Scientist: The target is a thioredoxin-like fold domain-containing protein from the Parcubacteria group: MRPILLEEVSSPGCHNCRAFREWWDTVKQDYPNVTIKEIDLTTDEGQALVQKYMIFASPGIILNGELFSTGGFSKDRLIAKLKQLTTDNRQQTTKK

The starting antibody Fv, with heavy (H:) and light (L:) chains each numbered sequentially, is: VH: QITLKESGPTLVKPTQTLTLTCTVSGFSLALNFVHWIRQPPGKALEWLGVIFLNGKASYNAAFMSRLTITKDNSKNQVVLTMNNMDPVDTATYYCARPDSNINGLIYWGQGTLVTVSS VL: DIQMTQSPSSLSASVGDRVTITCKASQDISFFLAWYQQKPGKAPKLLIYDADSRFTGVPDRFSGSGYGTDFTFTISSLQPEDIATYFCQQMIGKQATFGQGTKLEIK

The two are predicted to dock like this:
């Protein structure tokens, strides 16, 4: 299976960020090829990603260096995208 | 409860520098982005720029040579400075912010009309 | 730079009509597109975000669709209070640029 890096750019007290993490915990065993990295939006690393991808709402979800969503997210769209990336012919895992 | 309000001069002369202040209430500038948008009378919305949490800004390329956006988190103020004003810069100027969860500009100030005229 | 080309620039329709407005991006913006309504003398109001998601309190007659470069905004049954100018905005490029707008009038 193709590896997937999921970067979550999140802020403290973010409702959707908490909802995402709680939901991800319920489905993550189905996606052993996905590595999640939580990045605090207020740090230098977080702000660099915010500026690079124009992330104005939390969470920002980045999959293999492509912005997937900023703010609220669709579970169905994310699952569909993860399935697509998992079965795709050899996409790169790093893109910046 | 969340408010943004633009303030500054309503009339400037050509070549002068415009300074507008967006005063915010009900949220922290340390945790929220603020955009500037303008609209010439009867014309399209023009995105001018955004200030990020760390005080850096991104600008519309058409304006970046004469546009500066800064902020003071402790004063709840975001400041737009535009040099070398011309009559074509006559517009209503807005500040706006997204919500924390939605990728769109939800909270807008009422706007302030700036007229550039001799 | 991502340019947004909105069409038509103006539109006249009757109450009850289905209204369609399009935006075309100069490059792939995925679904990162918002639609705004602006009434005269007022600030714009967000209607649709992420191409097809209605903002809280927006009536069901407003919808959006599209992905990539071609986007459509639809009012399923035009109401008198829908007289406004409508704008799209891309939300992914280095600049968050707006379309030129579509002025909607009632016949």
């Amino acid at each position: 299976m193709r590896p997937i890096l999921l970067e979550e750019v999140s802020s403290p007290g973010c409702h959707n960020c908490r909802a995402f993490r709680e939901w991800w915990d319920t489905v993550k065993q189905d996606y052993p090829n996905v590595t999640i990295k939580e990045i605090d939006l207020t740090t230098d690393e977080g702000q660099a990603l915010v500026q690079k991808y124009m992330i104005f709402a939390s969470p920002g979800i980045i999959l293999n260096g492509e912005l997937f969503s900023t703010g609220g997210f669709s579970k169905d769209r994310l699952i569909a995208k993860l399935k697509q990336l998992t079965t795709d012919n050899r996409q790169q895992t790093t893109k910046k | 409860q969340i408010t943004l309000k633009e303030s500054g001069p309503t009339l400037v002369k050509p070549t002068q520098t415009l300074t507008l202040t967006c005063t915010v209430s009900g949220f922290s500038l340390a945790l929220n982005f603020v955009h500037w948008i303008r609209q010439p009378p009867g014309k399209a919305l023009e995105w001018l720029g955004v200030i990020f949490l760390n005080g850096k800004a991104s600008y519309n390329a058409a304006f970046m040579s004469r546009l500066t956006i800064t902020k003071d988190n402790s004063k709840n103020q975001v400041v737009l400075t535009m040099n070398n004003m011309d009559p074509v810069d006559t517009a209503t100027y807005y500040c706006a912010r997204p919500d924390s969860n939605i990728n769109g500009l939800i909270y807008w100030g009422q706007g302030t009309l700036v007229t550039v005229s001799s | 730079d991502i340019q947004m080309t909105q069409s038509p620039s103006s539109l006249s329709a009757s109450v009850g009509d289905r209204v369609t407005i399009t935006c075309k991006a100069s490059q792939d913006i995925s679904f990162f597109l918002a639609w705004y309504q602006q009434k005269p003398g007022k600030a714009p109001k967000l209607l649709i975000y992420d191409a097809d998601s209605r903002f809280t309190g927006v009536p069901d007659r407003f919808s959006g669709s599209g992905y990539g470069t071609d986007f459509t905004f639809t009012i399923s049954s035009l109401q008198p209070e829908d007289i406004a100018t409508y704008f799209c905005q891309q939300m992914i490029g280095k600049q968050a640029t707006f379309g030129q707008g579509t002025k909607l009038e009632i016949k």

Colleague: All structures and binding outcomes here are computed predictions, not measurements.

Scientist: Would the swap L:F32S be worth keeping for binding?

Colleague: Not especially; predicted binding barely changes, so the parent sequence stays. In CDR-L1, L:Phe32 rests against the target's Leu67, Phe68 and Ser69, whereas serine finds no steady partner. Contacts shift elsewhere too, but this ring appears dispensable.

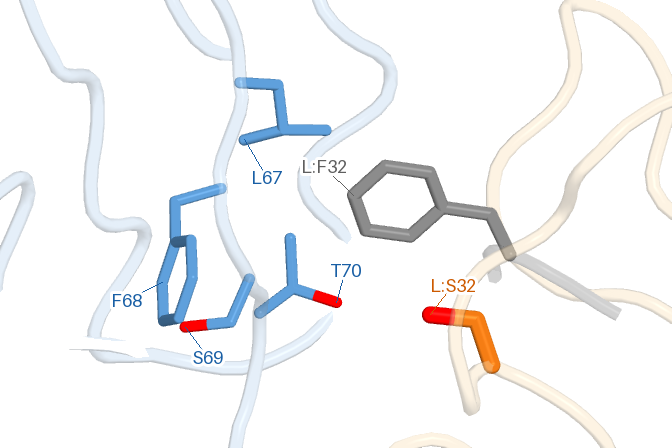
L:F32S beside target Leu67, Phe68 and Ser69, with the old side chain gray, the new one orange and target residues blue. Only one of the repeated predictions is pictured each time, with dashes for its possible hydrogen bonds; a bond that most other predictions lack is treated as absent in the text.

Scientist: Could H:N103I boost affinity?

Colleague: No, it is predicted to reduce binding and is dropped. Both asparagine and isoleucine at this CDR-H3 position lie against target Thr70, so the contacts don't explain the decline.

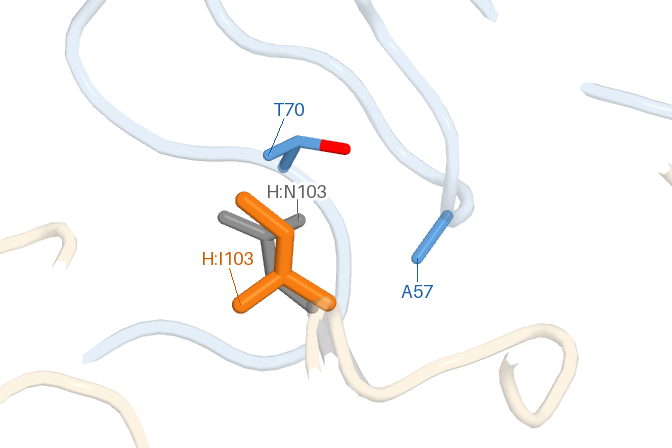
H:N103I beside target Ala57 and Thr70.

Scientist: Does H:N101D weaken or strengthen binding?

Colleague: Neither; predicted binding is steady, and asparagine stays. The similarly shaped aspartate preserves this CDR-H3 residue's hydrogen bonds to target Asn16 and the Gly72 backbone, which may explain the tolerance in this parent sequence.

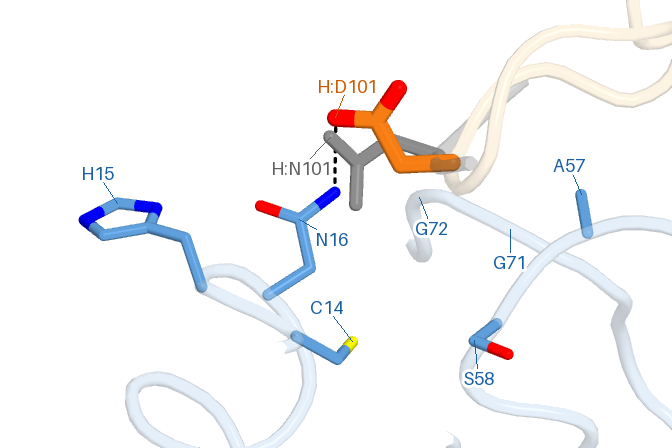
H:N101D beside target Asn16, Ser58 and Gly72.

Scientist: Does pairing H:F52T with L:D50W leave affinity intact?

Colleague: No, predicted affinity drops sharply, and both are discarded. In CDR-H2, H:Phe52 covers target Val50, Gln51 and Phe56, while L:Asp50 in CDR-L2 only grazes target Gly72 and Arg77. The variant cannot be placed reliably. Losing the ring, adding tryptophan's bulk, or both could be responsible.

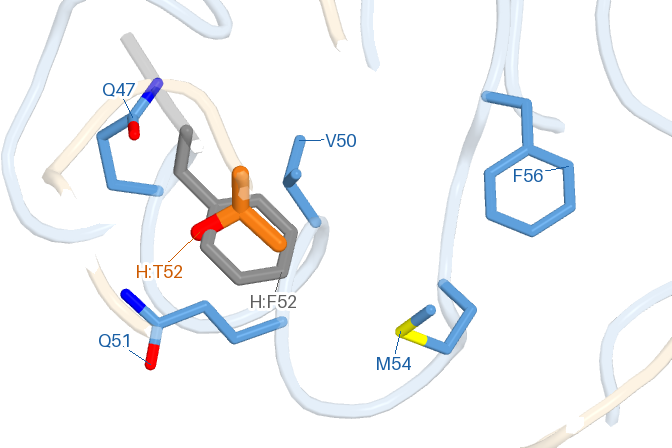
H:F52T beside target Val50, Gln51 and Phe56.

Scientist: True or false: L:F32Y would boost affinity.

Colleague: False; modelled affinity stays level, so phenylalanine remains. Tyrosine, with its added hydroxyl, hydrogen-bonds to the target backbone at Thr70 and Gly72 but leaves Leu67 and Phe68. The salt bridge from L:Asp52 to target Arg77 also disappears, so gains and losses may cancel.

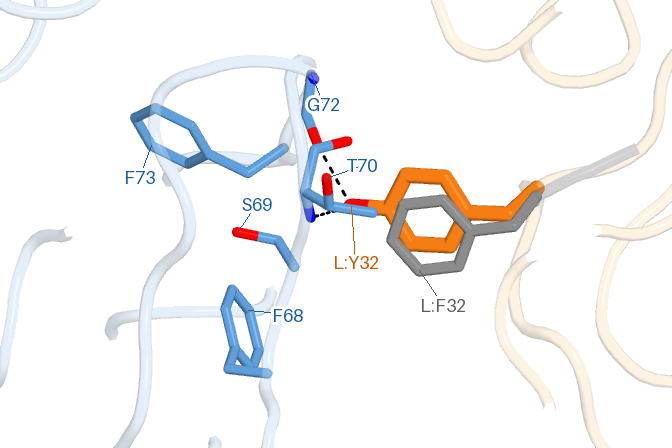
L:F32Y beside target Ser69, Thr70 and Gly72, with the old binder laid onto the new pose.

Scientist: Claim: the H:F52W variant binds better than the parent sequence. Agree or disagree?

Colleague: Agree, it is predicted to bind better and becomes the parent sequence. Tryptophan still covers target Val50, Gln51 and Phe56 and also reaches Met54. Nearby, H:Phe33 picks up target Leu41 and H:Leu53 picks up target Thr42. The larger ring probably fills this mostly nonpolar patch better, outweighing two hydrogen bonds lost at H:Asn101.

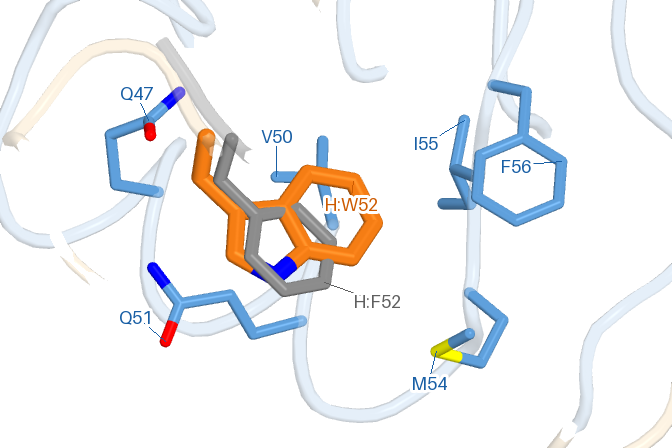
H:F52W beside target Val50, Gln51, Met54 and Phe56.

Scientist: Would H:W52V with L:I92L be worth keeping?

Colleague: No, predicted binding declines steeply. Valine still meets target Val50 and Gln51 but falls short of Met54 and Phe56, and H:Asn54 loses its hydrogen bond to target Gln51. In CDR-L3, leucine merely brushes target Leu67, where isoleucine packed. The missing ring is a plausible cause, though this step doesn't isolate it.

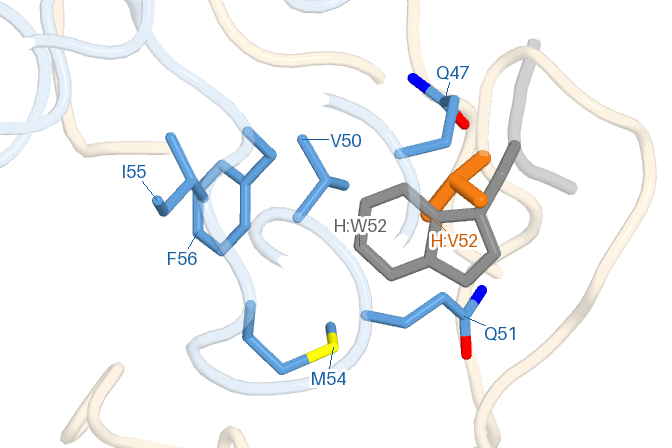
H:W52V beside target Val50, Gln51, Met54 and Phe56.

Scientist: Could H:W52A with H:S100L boost binding?

Colleague: No, the pair is expected to reduce it greatly and is set aside. Alanine is too small to replace tryptophan's broad packing, and leucine adds nonpolar bulk in CDR-H3, where the H:Ser100 backbone bonds to target Ser58. With no trustworthy model of the complex, either explanation is tentative.

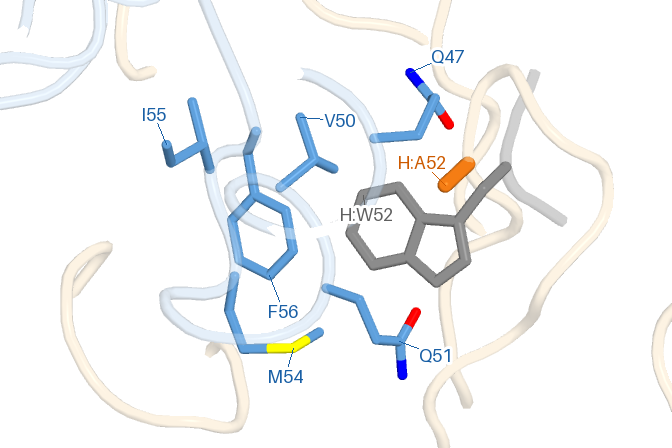
H:W52A beside target Val50, Met54 and Phe56.

Scientist: Does H:S100Q with L:A96L weaken or strengthen binding?

Colleague: It strengthens predicted binding, and both swaps enter the parent sequence. Glutamine keeps the backbone bond to target Ser58, and its longer polar side chain reaches a target loop, hydrogen-bonding to Ser11 and the Pro12 backbone and resting on Cys14. In CDR-L3, leucine extends alanine's contact with target Phe56 to Met54, while L:Lys94 gains a bond to the target's Lys52 backbone. Either swap, or both, could supply the benefit.

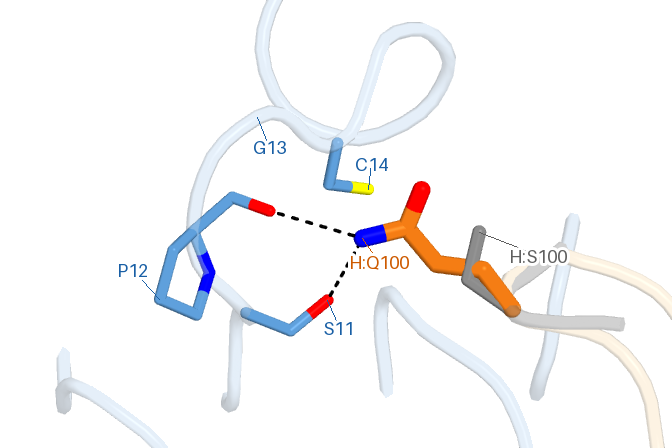
H:S100Q beside target Ser11, Pro12 and Cys14.

Scientist: Does H:L53I with H:Q100N leave affinity intact?

Colleague: No, computed affinity drops, so neither is kept. In CDR-H2, isoleucine retains leucine's packing against target Leu41, Thr42 and Gln47 but loses a backbone hydrogen bond to Gln47. Asparagine, one carbon shorter than glutamine, keeps only the bond to target Ser58. Lost reach may matter, but the two effects aren't separated.

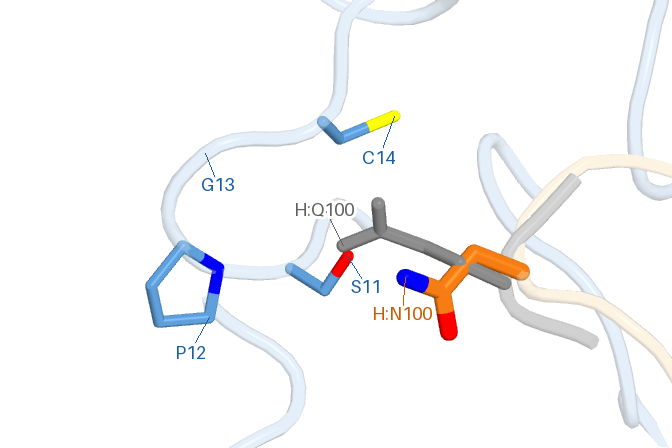
H:Q100N beside target Ser11, Pro12 and Cys14.

Scientist: True or false: H:N101H with H:N103I would boost affinity.

Colleague: False; predicted affinity goes far down, and both asparagines stay. Histidine trades contacts with target Asn16 and Ser58 for packing against Gly13 and Cys14. Isoleucine loses the hydrogen bond to target Thr70 and hardly reaches Asn16. H:N103I was already unfavorable alone in an earlier parent sequence, so histidine's share is uncertain.

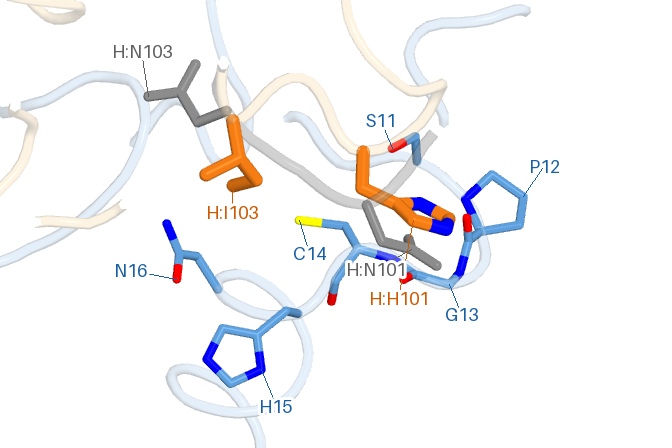
H:N101H and H:N103I near target Gly13, Cys14 and Asn16, with the old binder laid onto the new pose.

Scientist: Claim: H:W52Y makes a better binder than the parent sequence. Agree or disagree?

Colleague: Disagree; it's predicted to be about equal, and tryptophan stays. Tyrosine keeps target Val50, Gln51 and Phe56 while giving up Met54. That suggests a large aromatic side chain matters more than this particular contact, perhaps because L:Leu96 now also covers target Met54.

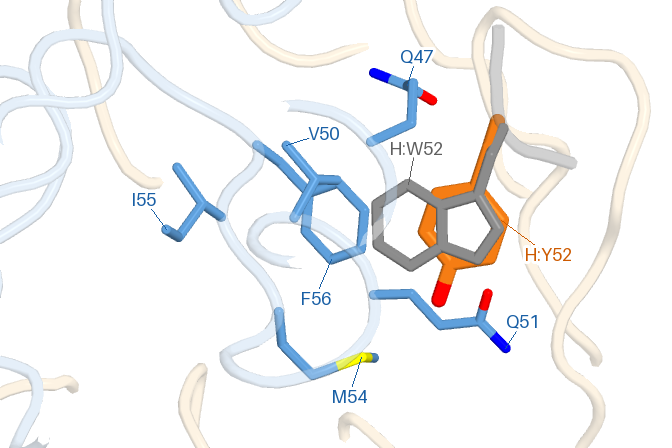
H:W52Y beside target Val50, Gln51, Met54 and Phe56.

Scientist: Would H:N103W be worth adopting?

Colleague: Not especially; expected binding barely changes, so it isn't carried forward. Tryptophan replaces the hydrogen bond to target Thr70 with packing, and H:Asn101 regains its backbone bond to target Gly72. These gains may offset the loss, so a polar side chain doesn't seem essential here.

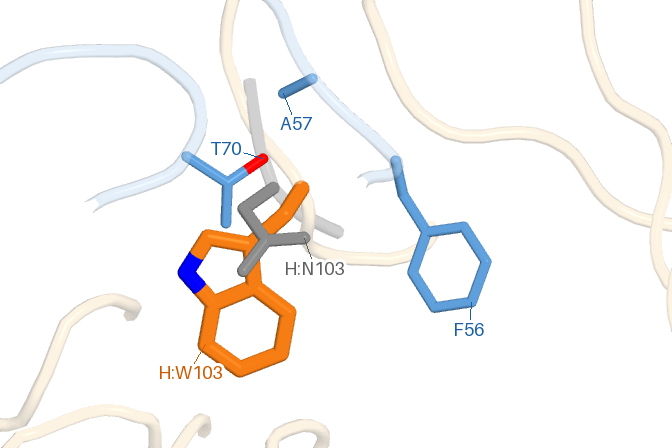
H:N103W beside target Phe56, Ala57 and Thr70.

Scientist: Could H:F33R boost affinity?

Colleague: No, it is predicted to reduce binding and is rejected. In CDR-H1, H:Phe33 lies against target Leu41, Val50 and Phe56. Arginine keeps only Phe56 of these and adds a hydrogen bond to the target's Ile55 backbone. A flexible, charged side chain probably suits this hydrophobic surface less well.

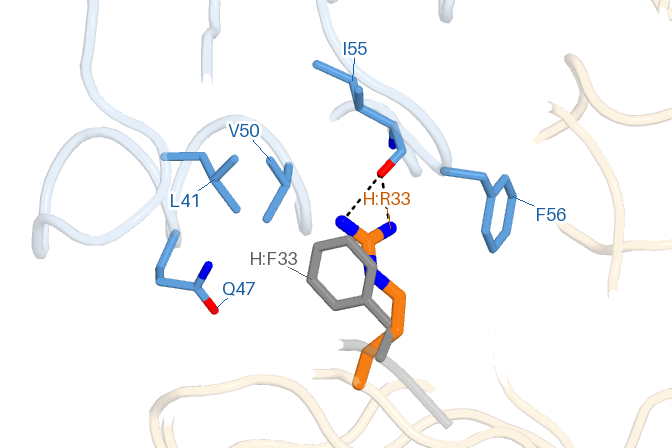
H:F33R beside target Leu41, Val50, Ile55 and Phe56.

Scientist: In the current parent sequence, does H:N101D weaken or strengthen binding?

Colleague: It weakens predicted binding, so asparagine remains. H:Asn101 now hydrogen-bonds to the target's Ser58 backbone; aspartate stays against target Asn16 but loses that bond. Its charged side chain cannot donate a hydrogen bond, which may explain why a swap that was neutral earlier now carries a cost.

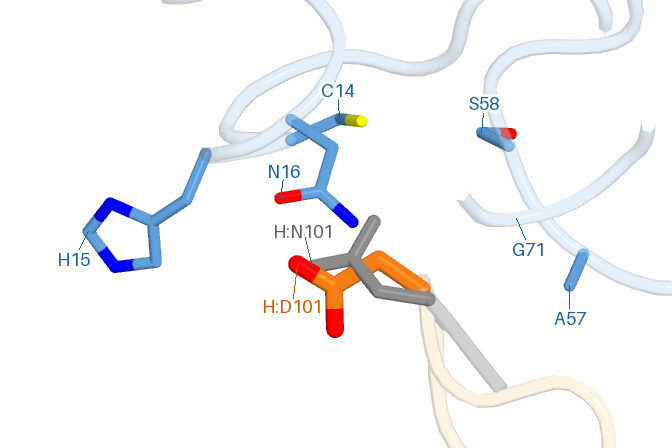
H:N101D beside target Asn16 and Ser58.

Scientist: Does H:W52H with H:L53N leave affinity intact?

Colleague: No, computed affinity falls heavily, and neither is retained. Tryptophan and leucine together cover target Leu41, Thr42, Gln47, Val50, Gln51, Met54 and Phe56. A smaller ring and a polar amide plausibly match that surface poorly, but the variant's placement is too uncertain to read new contacts.

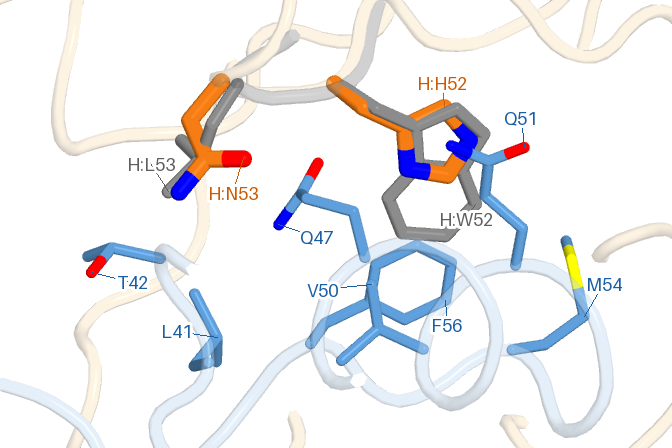
H:W52H and H:L53N near target Leu41, Gln47 and Phe56, with the variant laid onto the earlier design's pose.

Scientist: True or false: H:F33W with L:G93S would boost affinity.

Colleague: False; predicted affinity is much lower, and the pair is dropped. Tryptophan gains a bond to the target's Phe56 backbone but leaves Val50, and H:Gln100 loses target Pro12 and Cys14. In CDR-L3, glycine and serine both just skim target Met54. The bigger ring may shift the fit, or serine may restrict its loop; this step can't distinguish them.

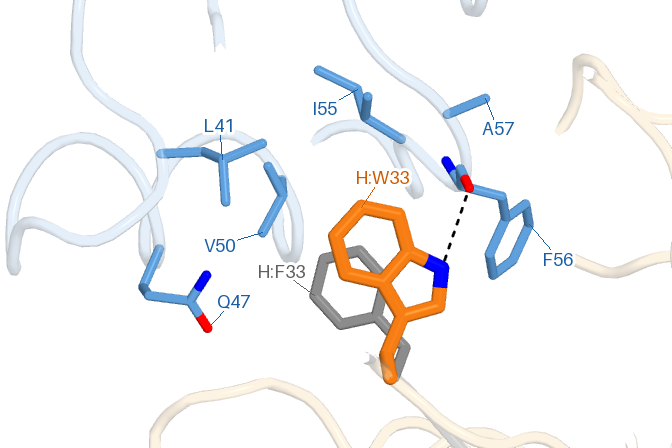
H:F33W beside target Leu41, Val50 and Phe56.

Scientist: Which design is best overall?

Colleague: The one carrying H:F52W, H:S100Q and L:A96L, confidently modelled and predicted to bind far better than the start: VH: QITLKESGPTLVKPTQTLTLTCTVSGFSLALNFVHWIRQPPGKALEWLGVIWLNGKASYNAAFMSRLTITKDNSKNQVVLTMNNMDPVDTATYYCARPDQNINGLIYWGQGTLVTVSS VL: DIQMTQSPSSLSASVGDRVTITCKASQDISFFLAWYQQKPGKAPKLLIYDADSRFTGVPDRFSGSGYGTDFTFTISSLQPEDIATYFCQQMIGKQLTFGQGTKLEIK

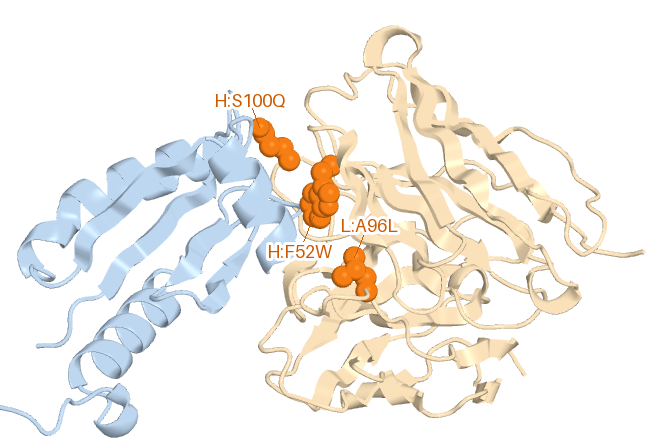
The final complex, with the target pale blue, the binder pale orange and the side chains changed by H:F52W, H:S100Q and L:A96L as orange spheres.

Scientist: What does this target want from a binder?

Colleague: The predictions favor hydrophobic cover over target Phe56, Met54, Val50 and Leu41. That means tryptophan or tyrosine at H:52 and phenylalanine at H:33, supported by leucines at H:53 and L:96. At the polar edge, they favor H:Gln100, long enough to reach target Ser11 and Pro12, and H:Asn101, able to donate a bond to target Ser58. The benefit of H:Gln100 and L:Leu96 is seen only jointly. L:32 tolerates serine or tyrosine, and H:103 accepts asparagine or tryptophan.

They disfavor arginine at H:33, isoleucine at H:103 and, in the final setting, aspartate at H:101. Small residues or histidine at H:52, asparagine at H:100 and tryptophan at H:33 also look best avoided, though each appears only alongside another swap.